Client: The target is a TIGR02444 family protein from Gammaproteobacteria: MCADLWSFALSTYTRPGVEAACLRLQEQGADVCLLLCGAWLEQRGVGCVPERMQALQQIARPWQMQVIEPLRRVRVQWRELAQQDESLAALRERVKALELDAERQLLARLEALVLGWQAGDGVGQPQWLERLATEDAANLDPDALQQLRVEVTGT

The starting nanobody is: ELQLVESGGGLVQAGGSLTVSCAASGFTVSDYDMGWSRQAPGKERELVAYISSDGSTSYEDTVKGRFTISRDNAKNTLYLQMNSLKPEDTAMYYCARSGPVFRILIYWGQGTQVTVSG

Predicted complex (target, then binder):
């Protein structure tokens, strides 16, 4: 059991099929950092209730829209240009590092929020992953979400 | 299934050269950022050389000019050419690939031992 969210996220991400599932979900607009936070809360036995989901979303949505997505868009848009321009390639590498730092910062903010949430208080549903995913979009690939579910619950 | 298999390590005298290889399967090496890290006894793993999917390279300061990272897309293989080897280069060398969501070197091989005597 990982003591911190960052270690949990990396450990879970490297399990079979999870990378492909997360990439698919992210391409469809899902916040993979938020989904992995949900999986971490499940591992800790923290119950999912609307108030807790809303608190996570209030941190994650603005950070994703205002910080991570703009950096990601720049990284994507510069890919082909950087192949023909060494100075731009160096700048793009710095953008990739900023995007990663921003993702790690999001996970740190979510972790700080949830530190006071207790397992086993008899409130809420045990499964976060599907509830967080369903709140954001109806268009998520159900096979990708199921693959992530299988690996989170442990095989 | 993703696999990274390093080879080519061994014992070499100071001042010598060695090439280590990383055979990749389950993905195309040119589609991802990749790198070589090393871990000496009692030390933390450190990034030694890095190649982005667009071909840009970078190196840790103490190996610049001595080490060269490259890839052979036809063989789906990553290389690290190590020249002017020093005893301080003794370490387990690991091939690594980034993820597409978390773009950090996160998938690792088992490593190949490089020992520089001198």
């Amino acid at each position: 059991m990982c003591a911190d969210l960052w270690s949990f996220a990396l450990s879970t991400y490297t399990r079979p099929g999870v990378e492909a599932a997360c990439l698919r979900l992210q391409e469809q607009g899902a916040d993979v950092c938020l989904l992995l936070c949900g999986a971490w809360l499940e591992q800790r036995g923290v119950g999912c209730v609307p108030e807790r989901m809303q608190a996570l979303q209030q941190i994650a949505r603005p950070w994703q829209m205002q910080v991570i997505e703009p950096l990601r868009r720049v990284r994507v848009q510069w890919r082909e240009l950087a192949q023909q321009d060494e100075s731009l390639a160096a700048l793009r590498e710095r953008v990739k590092a900023l995007e990663l730092d921003a993702e790690r910062q999001l996970l740190a903010r979510l972790e700080a929020l949830v530190l006071g949430w207790q397992a086993g208080d008899g409130v809420g549903q045990p499964q976060w992953l599907e509830r967080l995913a369903t709140e954001d979009a109806a268009n998520l690939d159900p096979d990708a979400l199921q693959q992530l579910r299988v690996e989170v619950t442990g095989t | 299934e993703l696999q990274l298999v390093e080879s080519g390590g061994g014992l070499v005298q100071a001042g010598g050269s060695l090439t280590v290889s990383c055979a990749a399967s389950g993905f195309t090496v040119s589609d991802y950022d990749m790198g070589w890290s090393r871990q000496a006894p009692g030390k933390e793993r450190e990034l030694v050389a890095y190649i982005s999917s667009d071909g840009s390279t970078s190196y840790e300061d103490t190996v610049k000019g001595r080490f060269t990272i490259s890839r052979d897309n036809a063989k789906n293989t990553l290389y690290l050419q190590m020249n002017s080897l020093k005893p301080e280069d003794t370490a387990m060398y690991y091939c690594a690939r980034s993820g597409p969501v978390f773009r950090i070197l996160i998938y690792w091989g088992q490593g190949t031992q490089v020992t520089v005597s001198g």

Consultant: Every structure and every effect on binding here is a computational prediction, not a measurement.

Client: Numbering each chain sequentially, if p.Ser53Phe/p.Phe102Asp were made in the binder, would binding suffer?

Consultant: Yes, predicted binding suffers severely. The binder's Phe102, in CDR3, normally rests against target Tyr13, Cys33, Leu36 and Glu103, while its Ser53, in CDR2, has no stable partner. The mutant cannot be placed reliably. Putting a charge into that largely hydrophobic site is a plausible cause, though the two substitutions are not separated.

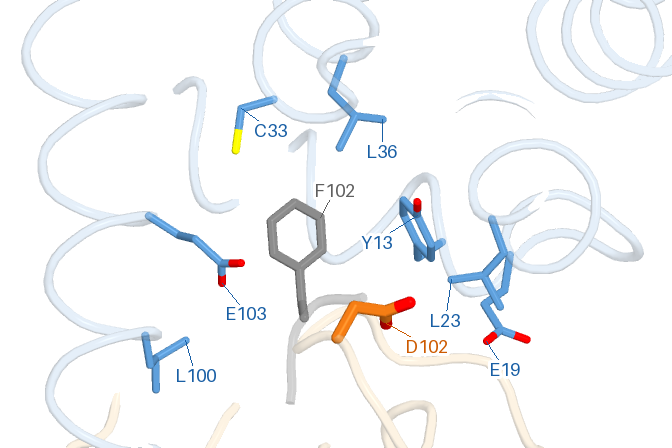
Binder p.Phe102Asp near target Tyr13, Cys33 and Leu36, with the old side chain gray, the new one orange and target residues blue. Throughout, dashed lines are the polar contacts of just the one model drawn; the discussion ignores those that don't recur across predictions.

Client: True or false: p.Ile106Leu binds less tightly than the starting design.

Consultant: False; it is predicted to bind more tightly and becomes the working design. Both side chains at this CDR3 position cover target Leu10, Tyr13 and Thr14. Binder Phe102 gains contact with target Leu100, while binder Tyr50 loses its hydrogen bond to target Glu93. Leucine's different branching may seat the loop better.

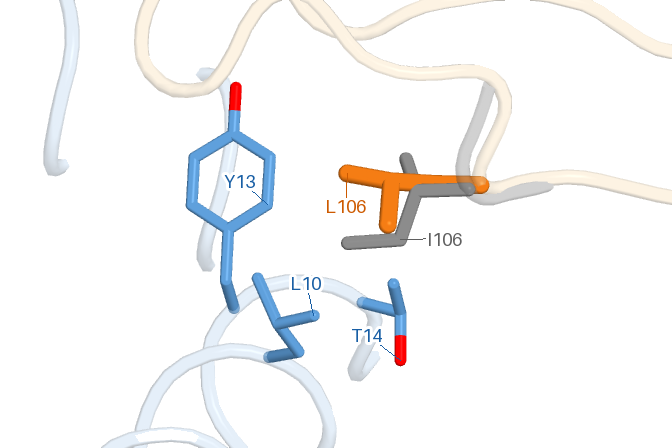
Binder p.Ile106Leu beside target Leu10, Tyr13 and Thr14.

Client: Would adding p.Pro100Ala make binding worse or better?

Consultant: Better, by prediction, so it joins Leu106 in the working design. Alanine keeps this CDR3 proline's contacts with target Glu19 and Leu23 and adds backbone hydrogen bonds to Tyr13 and Glu19. Binder Phe102 also reaches target Val32. Removing the proline ring frees a backbone NH and relaxes the loop, which probably permits those bonds.

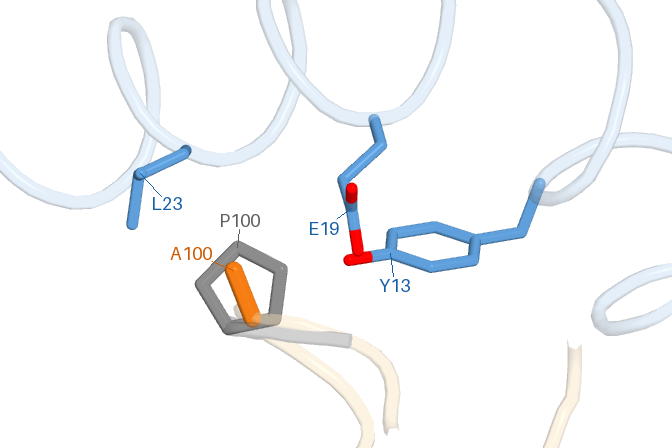
Binder p.Pro100Ala beside target Tyr13, Glu19 and Leu23.

Client: Does p.Arg97Phe/p.Phe102His gain or lose affinity compared with the working design?

Consultant: It loses a great deal of predicted affinity, and no dependable binding arrangement emerges. The mutant gives up the salt bridge from CDR3's Arg97 to target Glu19 and replaces binder Phe102 with a smaller, more polar ring. Either loss could be responsible.

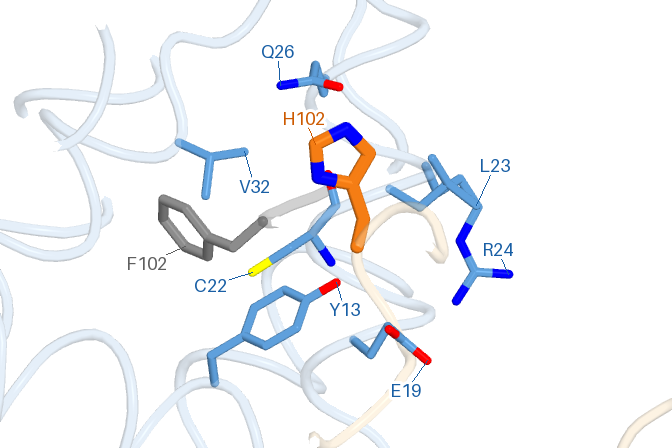
Binder p.Phe102His, overlaid on the earlier design's pose, with target Tyr13, Cys22, Leu23 and Val32.

Client: Would binding suffer with p.Gly99Arg/p.Phe102Trp?

Consultant: Yes, it is expected to suffer badly. In CDR3, Gly99 only grazes target Tyr13 and Glu19, whereas Phe102 is surrounded by target Trp6, Leu10, Tyr13, Val32, Cys33, Leu36, Leu100 and Glu103. Both substitutions add bulk, so crowding is plausible, but the mutant's position is too uncertain to tell.

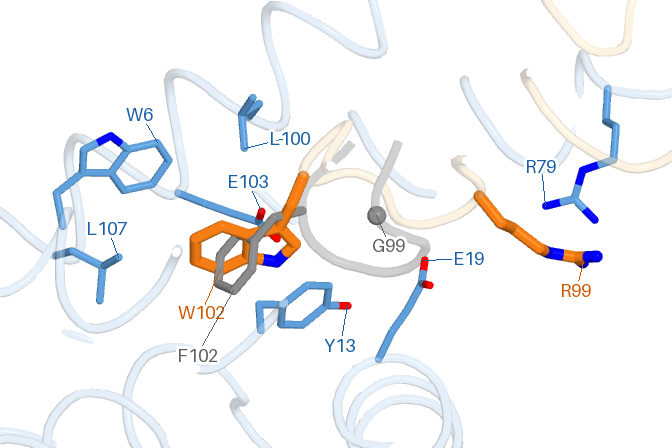
Binder p.Gly99Arg/p.Phe102Trp with target Trp6, Tyr13, Glu19 and Leu100.

Client: True or false: p.Val101Trp binds less tightly than the working design.

Consultant: True, its modelled binding is weaker. Val101 in CDR3 nestles among target Tyr13, Cys22, Leu23, Gln26 and Val32. Tryptophan keeps the backbone hydrogen bond to Tyr13 but trades Cys22, Leu23 and Gln26 for Cys33 and Glu103. The large ring seems to disturb its neighbours: binder Ala100 loses its bond to target Tyr13, and binder Phe102 loses target Val32 and Cys33.

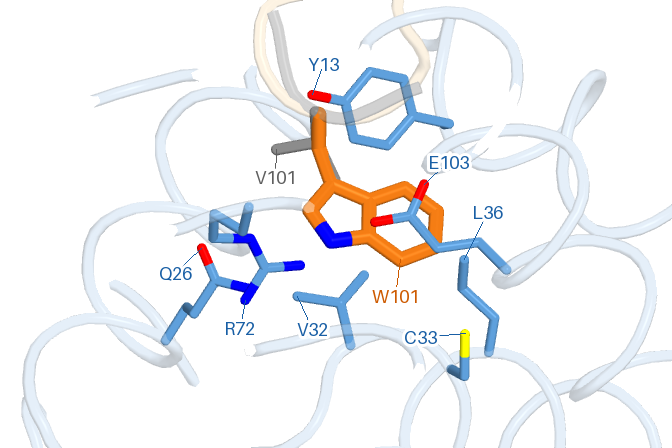
Binder p.Val101Trp among target Tyr13, Val32, Cys33 and Glu103.

Client: Hypothetically, would p.Asp54Tyr/p.Arg103Thr make this binder worse or better?

Consultant: Worse, the prediction says. In CDR2, Asp54 sits near the like charge of target Glu93; tyrosine instead touches target Gln83, Ala89 and Arg92 and hydrogen-bonds to Ala89's backbone. In CDR3, Arg103 leans on target Arg75 despite their shared charge, whereas threonine just brushes target Lys96 and Leu100. Binder Phe102 also loses target Val32. Removing apparent repulsions does not guarantee a gain, and neither substitution can be blamed alone.

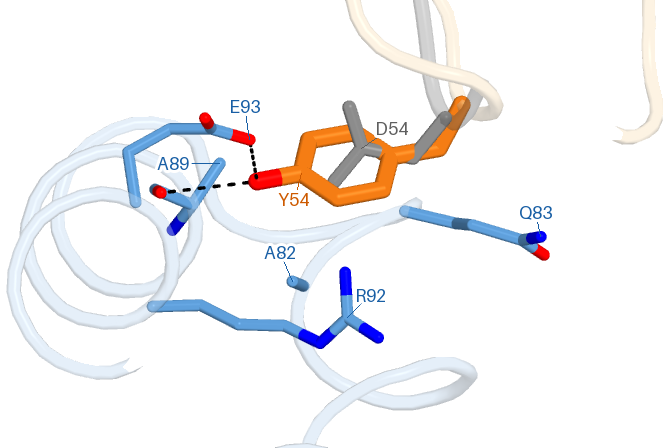
Binder p.Asp54Tyr near target Gln83, Ala89, Arg92 and Glu93.

Client: Explain whether p.Ser98Arg gains or loses affinity.

Consultant: It loses computed affinity. Ser98 in CDR3 hardly meets target Glu19. Arginine forms a salt bridge with target Glu93 but also approaches the positive Lys96. Although binder Tyr50 and Arg103 gain contacts, Phe102 loses target Leu10 and Leu100. The new salt bridge may not repay that lost hydrophobic packing.

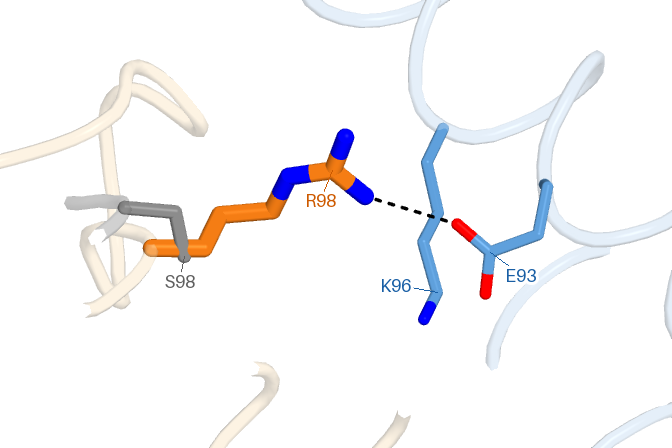
Binder p.Ser98Arg near target Glu93 and Lys96.

Client: If p.Arg103Asn were made, would binding suffer?

Consultant: No, it is predicted to hold steady, and the working design keeps Arg103. Asparagine gives up the packing against target Arg75 and only skims Lys96 and Leu100, but it also removes a positive charge near Arg75 and Lys96. Those effects may cancel.

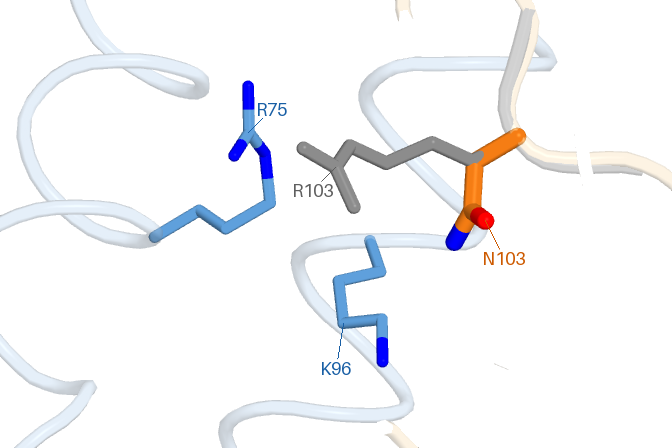
Binder p.Arg103Asn near target Arg75 and Lys96.

Client: True or false: p.Gly99Ala/p.Val101Lys binds less tightly than the working design.

Consultant: True, far less tightly by prediction, with no trustworthy placement on the target. Lysine brings a charge to the mostly nonpolar spot that binder Val101 fills, and alanine may restrict a backbone shape that glycine allows. Their contributions cannot be separated.

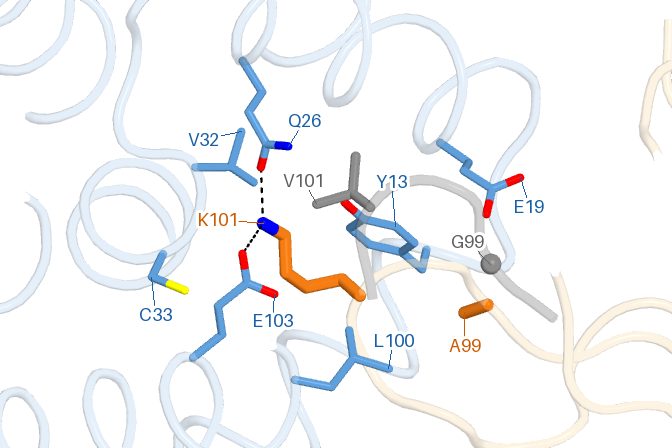
Binder p.Gly99Ala/p.Val101Lys with target Tyr13, Glu19, Gln26 and Val32.

Client: Would p.Tyr107Lys make binding worse or better?

Consultant: Much worse, as modelled. Tyr107 in CDR3 lies against target Thr14 and Glu19 and hydrogen-bonds to the latter. Lysine could in principle pair with that glutamate, yet it makes no lasting contact, and binder Phe102 loses target Leu10 and Leu100. A broad ring seems more useful here than an opposite charge.

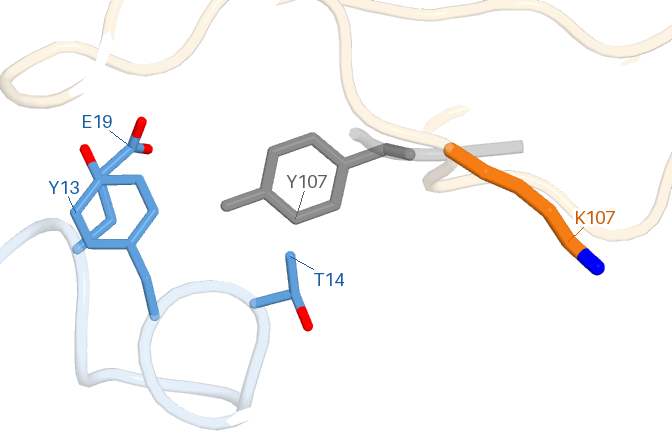
Binder p.Tyr107Lys with target Tyr13, Thr14 and Glu19.

Client: Does the p.Leu106Gln mutant gain or lose affinity?

Consultant: It is predicted to lose affinity. Glutamine still touches target Leu10 and Thr14 and adds a hydrogen bond to Leu10's backbone, but drops leucine's contact with Tyr13. Binder Phe102 also loses target Val32 and Leu100. The polar amide appears a poor replacement for hydrophobic surface.

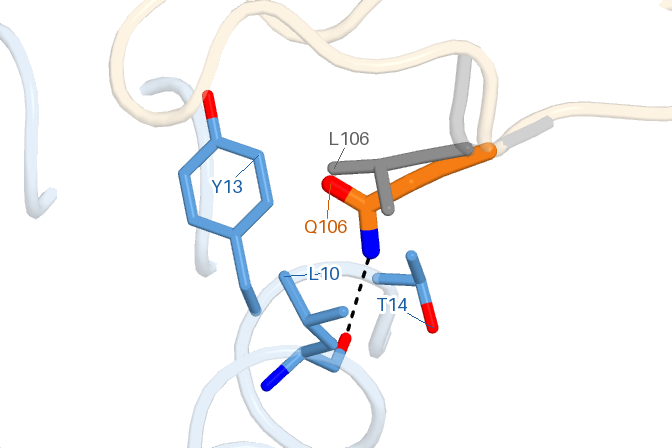
Binder p.Leu106Gln beside target Leu10, Tyr13 and Thr14.

Client: Would binding suffer with p.Tyr107Phe?

Consultant: No, computed binding stays about level, and the working design retains tyrosine. Phenylalanine cannot make the side-chain hydrogen bond to target Glu19, but it covers Thr14 and Glu19 and also meets Tyr13. Together with the lysine mutant, this suggests that the ring matters more than the hydroxyl.

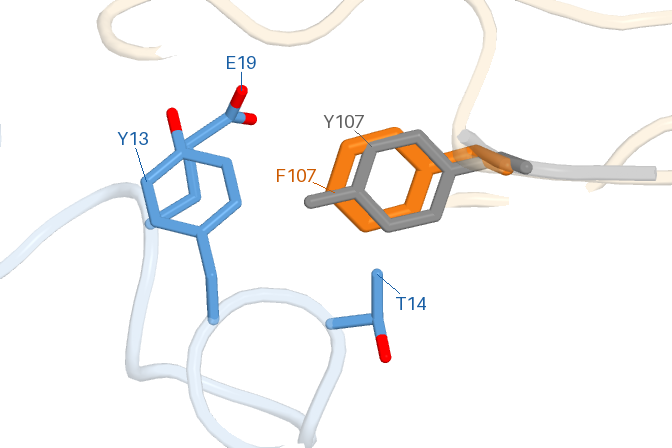
Binder p.Tyr107Phe beside target Tyr13, Thr14 and Glu19.

Client: True or false: p.Val101Phe binds less tightly than the working design.

Consultant: False; predicted binding is roughly equal, so valine stays. Like tryptophan, phenylalanine exchanges target Cys22 and Leu23 for Cys33 and Glu103, and costs binder Ala100 and Phe102 some contacts. However, it keeps target Gln26, while binder Phe102 holds target Cys33 and gains Leu107. That may be why the smaller ring is tolerated.

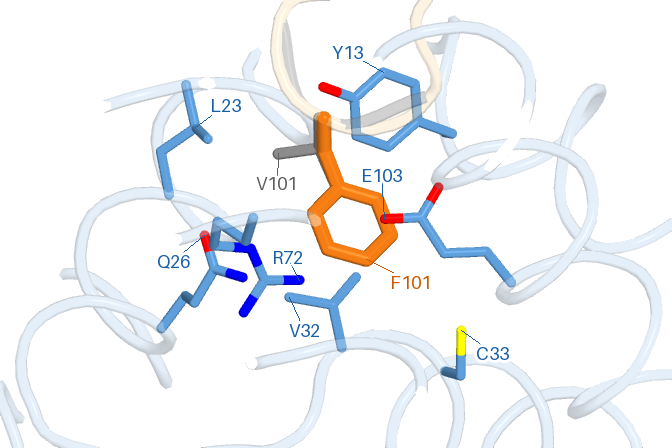
Binder p.Val101Phe among target Tyr13, Gln26, Val32 and Cys33.

Client: Hypothetically, would p.Leu106Asn make this binder worse or better?

Consultant: Far worse, according to the prediction. Asparagine hydrogen-bonds to the backbone of target Leu10, as glutamine does, but of leucine's packing partners it keeps only Thr14. Binder Phe102 loses target Leu100, and binder Tyr107 loses its bond to target Glu19. Being shorter than glutamine as well as polar probably leaves more of this patch uncovered.

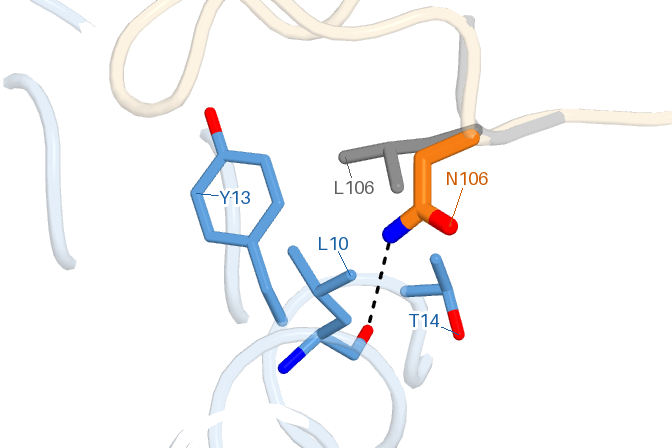
Binder p.Leu106Asn beside target Leu10, Tyr13 and Thr14.

Client: Explain whether p.Leu106Ile/p.Tyr107Phe gains or loses affinity.

Consultant: Neither; predicted affinity is conserved, and the working design is unchanged. Isoleucine covers target Leu10, Tyr13 and Thr14 as leucine does, and phenylalanine preserves the ring contacts. Binder Tyr50 gains packing and a hydrogen bond with target Glu93. Leucine's earlier advantage does not show in this combination, and the contacts do not clearly say why.

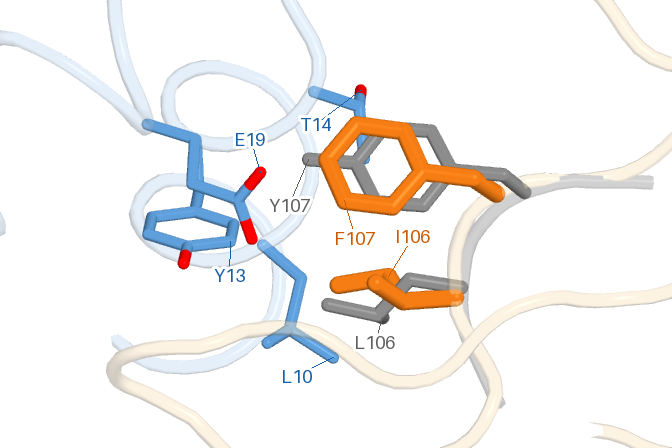
Binder p.Leu106Ile/p.Tyr107Phe beside target Leu10, Tyr13, Thr14 and Glu19.

Client: If p.Ser53Asp/p.Asp54Glu were made, would binding suffer?

Consultant: No, predicted binding improves, and both substitutions enter the working design. Where serine has no stable partner, binder Asp53 forms salt bridges with target Arg79, Arg92 and Lys96, plus a backbone hydrogen bond to Arg79. Binder Glu54 touches target Ala82 but remains near the negative Glu93. Binder Ser30 and Tyr50 gain hydrogen bonds to target Arg79 and Glu93, respectively. Matching the basic cluster is the likely benefit, though neither substitution is assessed alone.

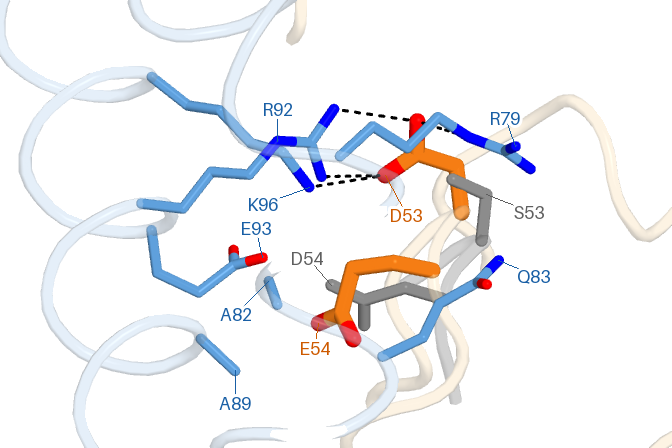
Binder p.Ser53Asp/p.Asp54Glu near target Arg79, Ala82, Arg92, Glu93 and Lys96.

Client: Which design ranks best overall?

Consultant: The one carrying p.Ser53Asp/p.Asp54Glu/p.Pro100Ala/p.Ile106Leu, which has a confidently modelled interface and is predicted to bind far better than the start: ELQLVESGGGLVQAGGSLTVSCAASGFTVSDYDMGWSRQAPGKERELVAYISDEGSTSYEDTVKGRFTISRDNAKNTLYLQMNSLKPEDTAMYYCARSGAVFRILLYWGQGTQVTVSG

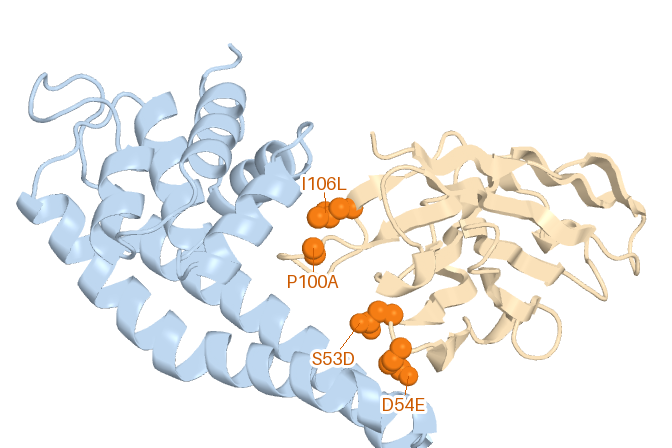
The whole final complex, with the target pale blue, the binder pale orange and the side chains that differ from the start as orange spheres.

Client: What does this target want from a binder?

Consultant: The predictions favor a hydrophobic CDR3 against the helices around target Tyr13. On the binder, that means phenylalanine at 102, valine or phenylalanine at 101, leucine at 106 (isoleucine can also serve), and an aromatic ring at 107. Alanine beats proline at 100, apparently through backbone hydrogen bonding, while 103 accepts arginine or asparagine. Around that core, they favor acidic residues at binder 53 and 54, with Asp53 facing target Arg79, Arg92 and Lys96. The best design also retains salt bridges from binder Asp33 and Arg97 to target Lys96 and Glu19, respectively.

They disfavor polar amides at binder 106, lysine at 107, tryptophan at 101 and arginine at 98. Every mutant that replaces Gly99 or Phe102 fares very poorly, though always alongside another substitution. Be wary of a new hydrogen bond or salt bridge that comes at the expense of the hydrophobic core.